Mutating an antibody Fv against single-strand DNA-binding protein (RFA1, RPA1)

Target sequence: MTTIDEAKNMRSGINVEGTVERKSEVRNVNTKAGSTVDVADAMLVDNGMEIKITLWAEDANNIQNGDKIKIENGYTNEFKGEVQLGKGKFGKLEKI

Starting Fv, numbered sequentially along each chain: VH: EVQLVQSGAEVKKPGESLKISCKGSGYTFASHDIGWVRQMPGKGLEWMGMIQLIVSNTYYSEKFKVQVTISADKSISTAYLQWSSLKASDTAMYYCARQRLFKRDPRDYWGQGTLVTVSS VL: DIVMTQTPLSLSVTPGQPASISCRSSQSLDPYFFGNPLHWYLQKPGQSPQLLIYEVSNRASGVPDRFSGSGSGTDFTLKISRVEAEDVGVYYCMQDLGVIRTFGQGTKVEIK

Predicted complex (target, then binder):
């Protein structure tokens, strides 16, 4: 299991746990592939550390503030200078 | 200045073991991923696997995961690629690379390569 | 592992003329919203590979603007608007969508 601060310096293969806080409203956006998908932003918080996460598709609707979650094989991106965590194409996100 | 310096060329026989090295300098070695890439004579690049030094996890491409072992010694800023029993088909150039992370440091950095020749 | 297929595998170009290299992935590389993890490398004769283009279209530091990249999904293209003698070498696409990276077969570019 990776700490949140360690995850900020990793690209892929990220295994992290935390509590969801400050979840945004769900938005429906166009993908580059031409379809649409639901998305929400939130913070994943653990032991005083936090990272911005992006919740896609069913996760955007199912995960709420206060939920404790585990991300396995997660992936990070950098957008506007901020590192953001998501489960990516190959990862898994679960309530725990 | 980021540099990766690999161990020298090797001439080996089938069945022998081998461990080649890749020493990083000019950066915080333990904070980056080191990948290994094979290039057989006259052929293209094949990504073999990597070690994520932050968490000491290793990942292998399917082709190589039982062929080699990737490891590191953080105390001497060195990554390793290792065979327990070489085959003639292992004859190749082997590169290590510090793999890119984000847009703010988009470059990867490559070692000079280690030529491994396996012949009877 | 994701298979990356390049075409052509070899290209002989008159100096000053354009060149175009195609890369196709066995599955979509689209990560929804953010940078697509498709990169281009150049290996000049006798040298280690070097990053040329990252995330589809961004030139690495020091790369001339005659190099450009485009594409999405499974189809990507590298273009050289005017090939020069220094551009000789083998060009590879590479994907890093997850923990497993894969290169294309390479496209050898020569001056005729």
């Amino acid at each position: 299991m990776t700490t949140i601060d360690e995850a900020k310096n990793m690209r892929s293969g990220i295994n992290v746990e935390g509590t969801v806080e400050r979840k945004s409203e769900v938005r429906n956006v166009n993908t580059k592939a031409g379809s649409t998908v639901d998305v929400a932003d939130a913070m994943l918080v653990d032991n005083g550390m936090e990272i911005k996460i992006t919740l896609w598709a069913e996760d955007a609707n199912n995960i709420q503030n206060g939920d404790k979650i585990k991300i396995e094989n997660g992936y990070t991106n950098e957008f506007k200078g901020e590192v953001q965590l998501g489960k990516g194409k190959f990862g898994k996100l679960e309530k725990i | 200045e980021v540099q990766l310096v690999q161990s020298g060329a090797e001439v080996k026989k089938p069945g022998e073991s081998l461990k080649i090295s890749c020493k990083g300098s000019g950066y915080t070695f333990a904070s980056h991923d080191i990948g290994w890439v094979r290039q057989m004579p006259g052929k293209g690049l094949e990504w073999m696997g990597m070690i994520q030094l932050i968490v000491s996890n290793t990942y292998y491409s399917e082709k190589f995961k039982v062929q080699v072992t990737i490891s590191a010694d953080k105390s001497i800023s060195t990554a390793y690629l290792q065979w327990s029993s070489l085959k003639a088909s292992d004859t190749a150039m082997y590169y290590c690379a510090r793999q890119r992370l984000f847009k703010r440091d988009p470059r990867d950095y490559w070692g000079q390569g280690t030529l491994v020749t396996v012949s009877s | 592992d994701i298979v990356m297929t390049q075409t052509p595998l070899s290209l002989s170009v008159t100096p000053g003329q354009p060149a175009s290299i195609s890369c196709r992935s066995s599955q979509s590389l689209d990560p929804y919203f953010f940078g697509n993890p498709l990169h281009w490398y150049l290996q000049k004769p006798g040298q280690s590979p070097q990053l040329l283009i990252y995330e589809v279209s961004n030139r690495a530091s020091g790369v001339p603007d005659r190099f450009s990249g485009s594409g999405s999904g499974t189809d990507f293209t590298l273009k050289i608007s005017r090939v020069e003698a220094e551009d000789v070498g083998v060009y590879y696409c590479m994907q890093d969508l997850g923990v497993i990276r894969t290169f294309g077969q390479g496209t050898k570019v020569e001056i005729k």

All structures and binding effects described here are computed predictions; none is measured.

1. Light-chain Y32 rests against target V37 and W56. Does Y32T raise binding? Prediction: It doesn't; it lowers it. Threonine only grazes target G88 and K89, and light-chain Q27 loses its hydrogen bond to target K89. The short side chain probably cannot replace the ring's packing, and the starting design is kept.

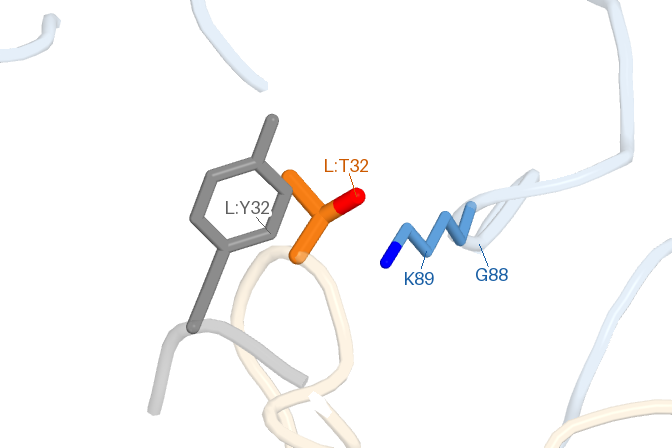
Light-chain Y32T, old side chain in gray overlaid on the new pose, new side chain in orange, and target G88 and K89 in blue. Dashes in these pictures mark polar contacts in a single prediction; some don't hold up in repeat predictions, and the text doesn't count them.

2. Light-chain F33 lies against target W56. Is binding impaired by F33D? Prediction: Not at all; it's enhanced. Aspartate forms a salt bridge with target K32, while light-chain F34 picks up contact with target W56. The loop seems to gain a charge pair without leaving the tryptophan uncovered. F33D is carried forward.

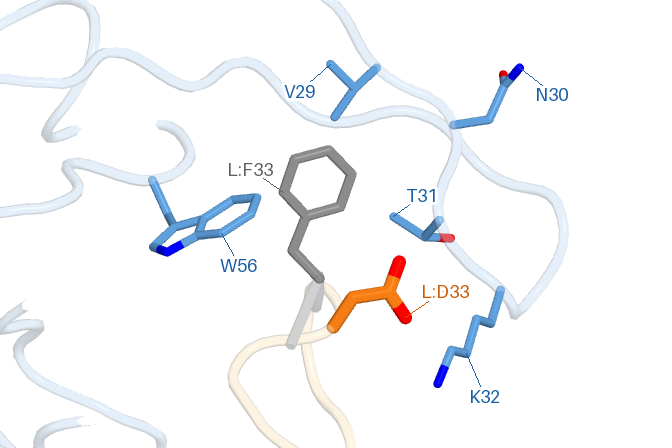
Light-chain F33D with target T31, K32 and W56.

3. Heavy-chain M50 grazes target S12, and light-chain P37 grazes target Y75. Does the M50T + P37A variant bind more strongly? Prediction: Yes, it appears to. T50 makes no lasting contact, and A37 still just brushes target Y75. Elsewhere, heavy-chain R104 gains a hydrogen bond to target N9 and heavy-chain R100 no longer sits near the like-charged target R11, although light-chain D33 loses its salt bridge. The benefit is probably indirect and cannot be assigned to either mutation. Both are kept.

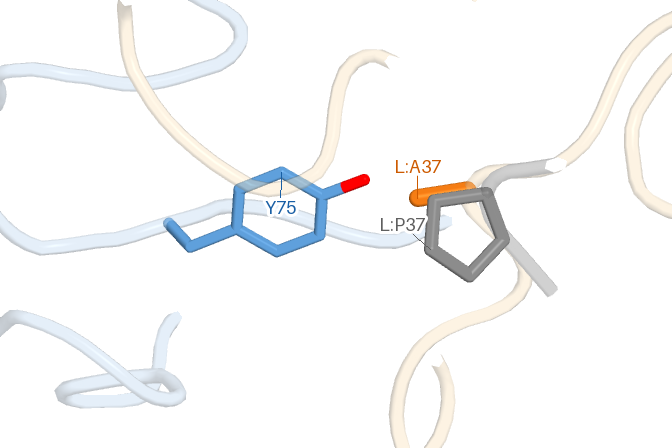
Light-chain P37A with target Y75.

4. Light-chain F34 touches target T54, W56, N77, Q84, L85 and G86. Briefly: F34S and binding? Prediction: Essentially no effect. Serine retains only a glancing contact with target N77. The contacts do not explain why losing so much packing costs so little. F34 stays.

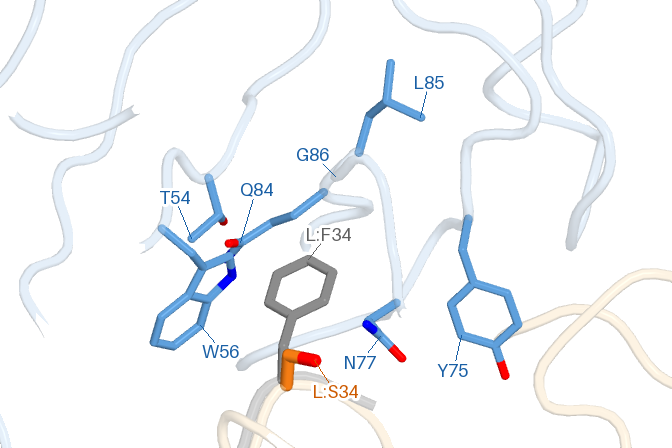
Light-chain F34S with target T54, W56, N77 and Q84.

5. The backbones of light-chain S28 and G98 hydrogen-bond to target K89 and S12, respectively. Is S28Y + G98L harmful or helpful to the complex? Prediction: Very harmful. Both bonds disappear, with tyrosine now against target A33 and leucine against target F90. Added bulk at either site may displace the backbone. Neither mutation is kept.

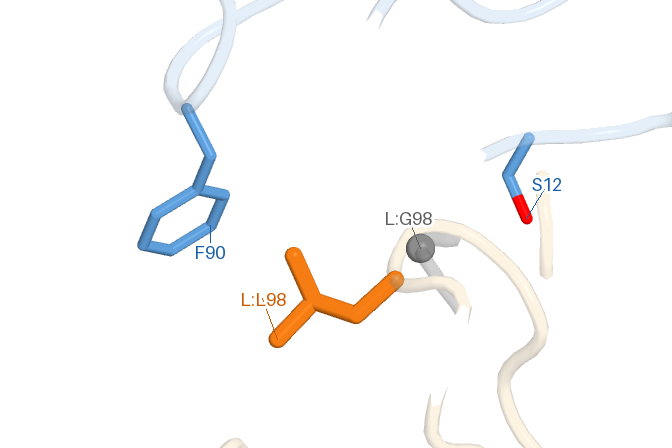
Light-chain G98L with target S12 and F90.

6. Light-chain S28 bonds to target K89 through its backbone. Is S28D expected to increase affinity? Prediction: No; little change is expected. Aspartate keeps the backbone bond, which may be what matters here, and adds no salt bridge. Light-chain D96 loses its salt bridge to target R11 without evident cost. S28 stays.

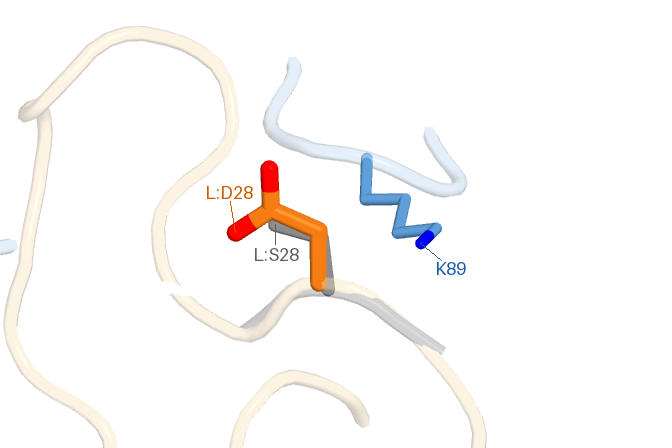
Light-chain S28D with target K89.

7. Light-chain L97 sits against target K89 and F90. Does L97A raise binding? Prediction: It does. Alanine only skims target Y75, K89 and F90, but light-chain I2 now reaches target K89, and light-chain F34 reaches target Y75 and T76. The smaller residue plausibly lets its neighbours settle closer. L97A joins the best design so far.

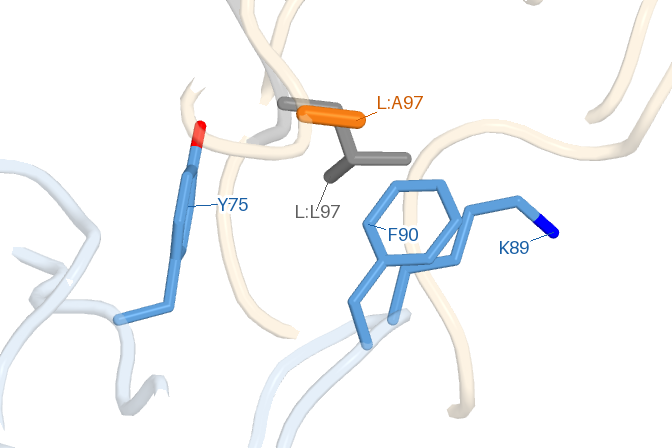
Light-chain L97A with target Y75, K89 and F90.

8. Heavy-chain F102 covers target T76, E78 and V83. Is binding impaired by F102R? Prediction: No, it's preserved. Arginine lies along target E78 and V83 and hydrogen-bonds to target T76 and the backbone of K8 and M10. Its long stem and polar tip apparently make up for the ring. F102 stays.

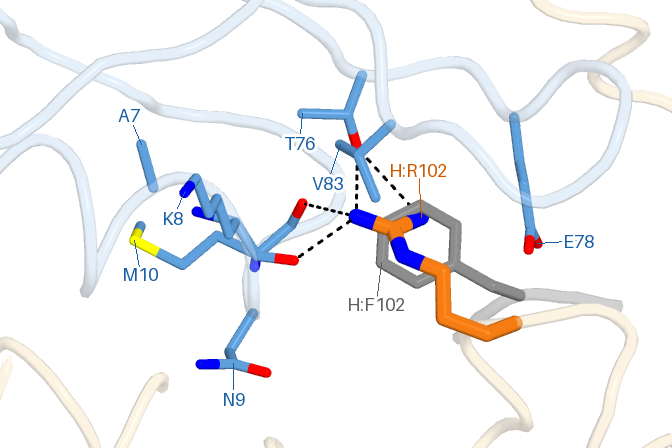
Heavy-chain F102R with target K8, M10, T76, E78 and V83.

9. Light-chain Y32 contacts target V37 and W56, while light-chain D96 forms a salt bridge with target R11 and hydrogen bonds with target Y75. Does the Y32L + D96Q variant bind more strongly? Prediction: No, it appears to bind far more weakly. Leucine keeps only target W56, and glutamine scarcely reaches target R11 and drops the Y75 bonds. Either mutation, or both, could be responsible. Neither is kept.

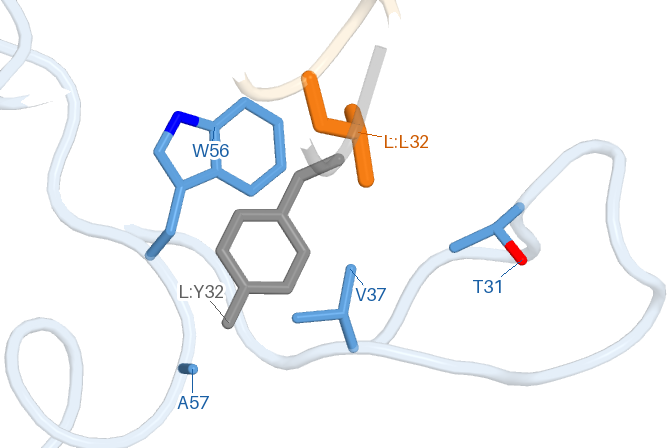
Light-chain Y32L with target V37 and W56.

10. Light-chain P31 nestles against target G88 and K89. Briefly: P31L and binding? Prediction: Impairs it. Leucine touches the same residues, but light-chain D33 loses its hold on target T31 and K32. Proline's rigid ring may set the shape of this loop, and P31 stays.

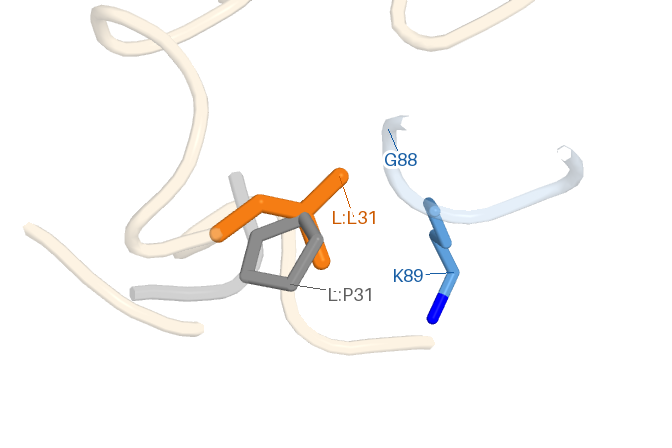
Light-chain P31L with target G88 and K89.

11. Heavy-chain V55 contacts target T2 and M10, and light-chain A97 skims target Y75, K89 and F90. Is V55S + A97D harmful or helpful to the complex? Prediction: Very harmful. Serine hardly reaches target T2. Aspartate meets target F90 and uses its backbone to bond to target N73 and Y75, while heavy-chain K103 and light-chain Q27 lose hydrogen bonds. Lost nonpolar packing, a charge beside an aromatic ring, or both may be the cause. The pair is dropped.

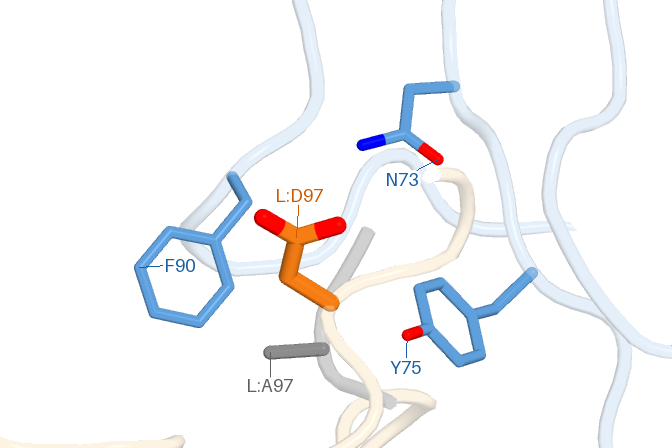
Light-chain A97D, old binder overlaid on the new pose, with target N73, Y75 and F90.

12. Heavy-chain F102 rests on target T76, E78 and V83. Is F102Y expected to increase affinity? Prediction: No; little change is expected. Tyrosine keeps that packing and adds hydrogen bonds to target R11, T76 and the N77 backbone. These may only repay the cost of stripping water from the polar groups. F102 stays.

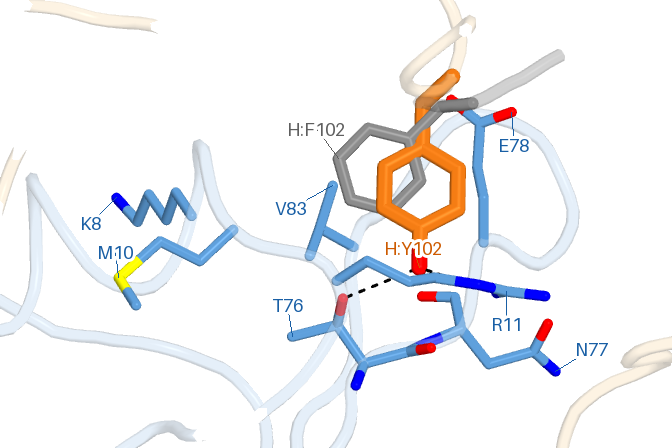
Heavy-chain F102Y with target R11, T76, N77, E78 and V83.

13. The ring of heavy-chain F102 meets target T76, E78 and V83. Does F102G raise binding? Prediction: It doesn't; it lowers it. Glycine makes only faint contact with target E78. Since arginine and tyrosine are tolerated, this site seems to need a large side chain, aromatic or not. F102G is dropped.

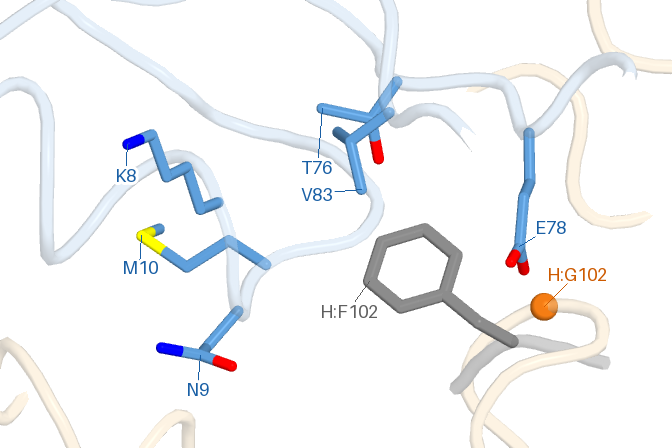
Heavy-chain F102G with target T76, E78 and V83.

14. Light-chain P31 touches target G88 and K89. Is binding impaired by P31N? Prediction: Yes, impaired. Asparagine keeps only target G88, while light-chain I2 and Q27 lose contacts with target K89, and light-chain D33 with target T31. As with leucine, the disturbance spreads, suggesting that proline organizes the loop. P31 stays.

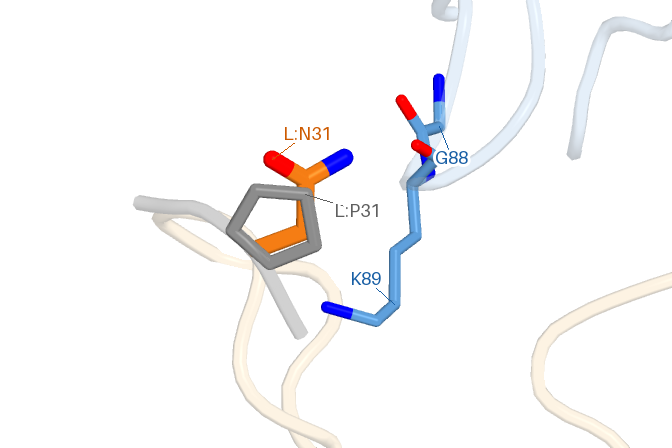
Light-chain P31N with target G88 and K89.

15. Heavy-chain I54 leans on E6 and N9 in a target helix. Does the I54K variant bind more strongly? Prediction: No, it appears to bind more weakly. Lysine touches target E6 without forming a salt bridge and loses target N9. A branched nonpolar side chain probably fits this surface better. I54 stays.

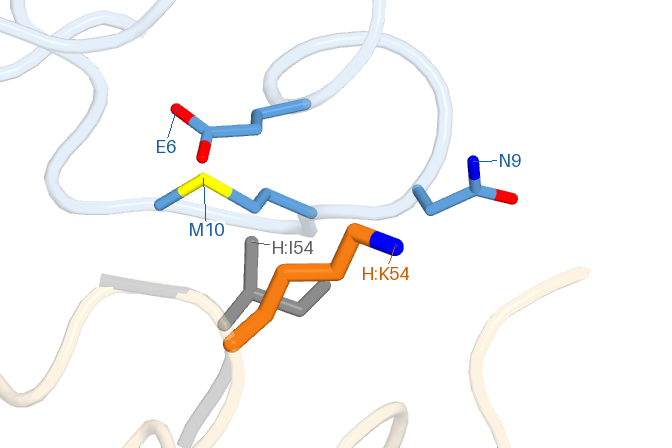
Heavy-chain I54K with target E6, N9 and M10.

16. Heavy-chain I54 contacts target E6 and N9, and light-chain F34 spreads over target strand residues including W56, Y75, N77 and Q84. Briefly: I54V + F34K and binding? Prediction: Impairs it. Valine touches target E6 and M10, and lysine keeps only target W56. Because F34S is neutral in an earlier design, lost ring packing alone is a doubtful explanation; the new charge or the shorter valine may contribute. Neither is kept.

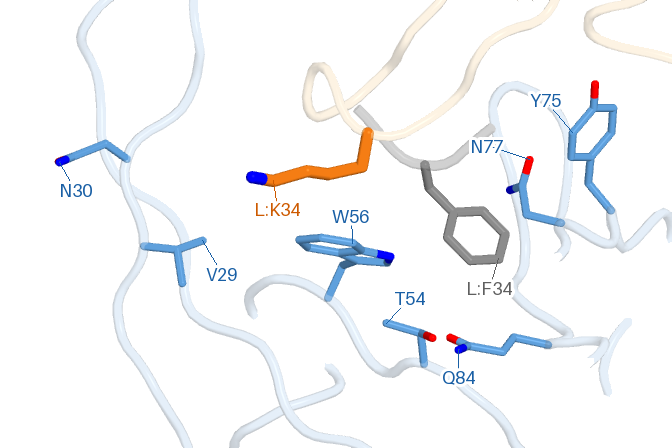
Light-chain F34K with target T54, W56, Y75, N77 and Q84.

The best design overall carries heavy-chain M50T and light-chain F33D + P37A + L97A. It is predicted to bind far better than the start, and its interface is modelled with confidence.

Final sequence: VH: EVQLVQSGAEVKKPGESLKISCKGSGYTFASHDIGWVRQMPGKGLEWMGTIQLIVSNTYYSEKFKVQVTISADKSISTAYLQWSSLKASDTAMYYCARQRLFKRDPRDYWGQGTLVTVSS VL: DIVMTQTPLSLSVTPGQPASISCRSSQSLDPYDFGNALHWYLQKPGQSPQLLIYEVSNRASGVPDRFSGSGSGTDFTLKISRVEAEDVGVYYCMQDAGVIRTFGQGTKVEIK

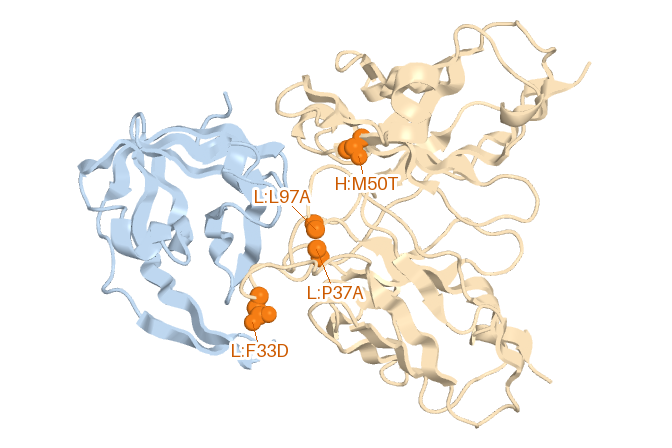
The final complex, with the target pale blue, the binder pale orange and the mutated side chains as orange spheres.

On the light chain, the predictions favor proline at 31 against target G88 and K89, tyrosine at 32 against target V37 and W56, and aspartate at 33 beside target K32. Position 97 does better with alanine than leucine. Light-chain D96 and G98 look worth keeping for their hydrogen bonds to target Y75 and S12, though each is changed only in a pair. Light-chain F34 tolerates serine despite its broad contacts, and S28 tolerates aspartate.

On the heavy chain, they favor a large side chain at 102 over target T76, E78 and V83, and nonpolar residues at 54 and probably 55 against the target's N-terminal segment. Heavy-chain T50 and light-chain A37 are favored together.

They argue against replacing light-chain P31, shrinking light-chain Y32 or heavy-chain F102, and placing lysine at heavy-chain 54. Less certainly, paired mutations warn against bulk at light-chain 28 and 98, lysine at light-chain 34 and aspartate at light-chain 97.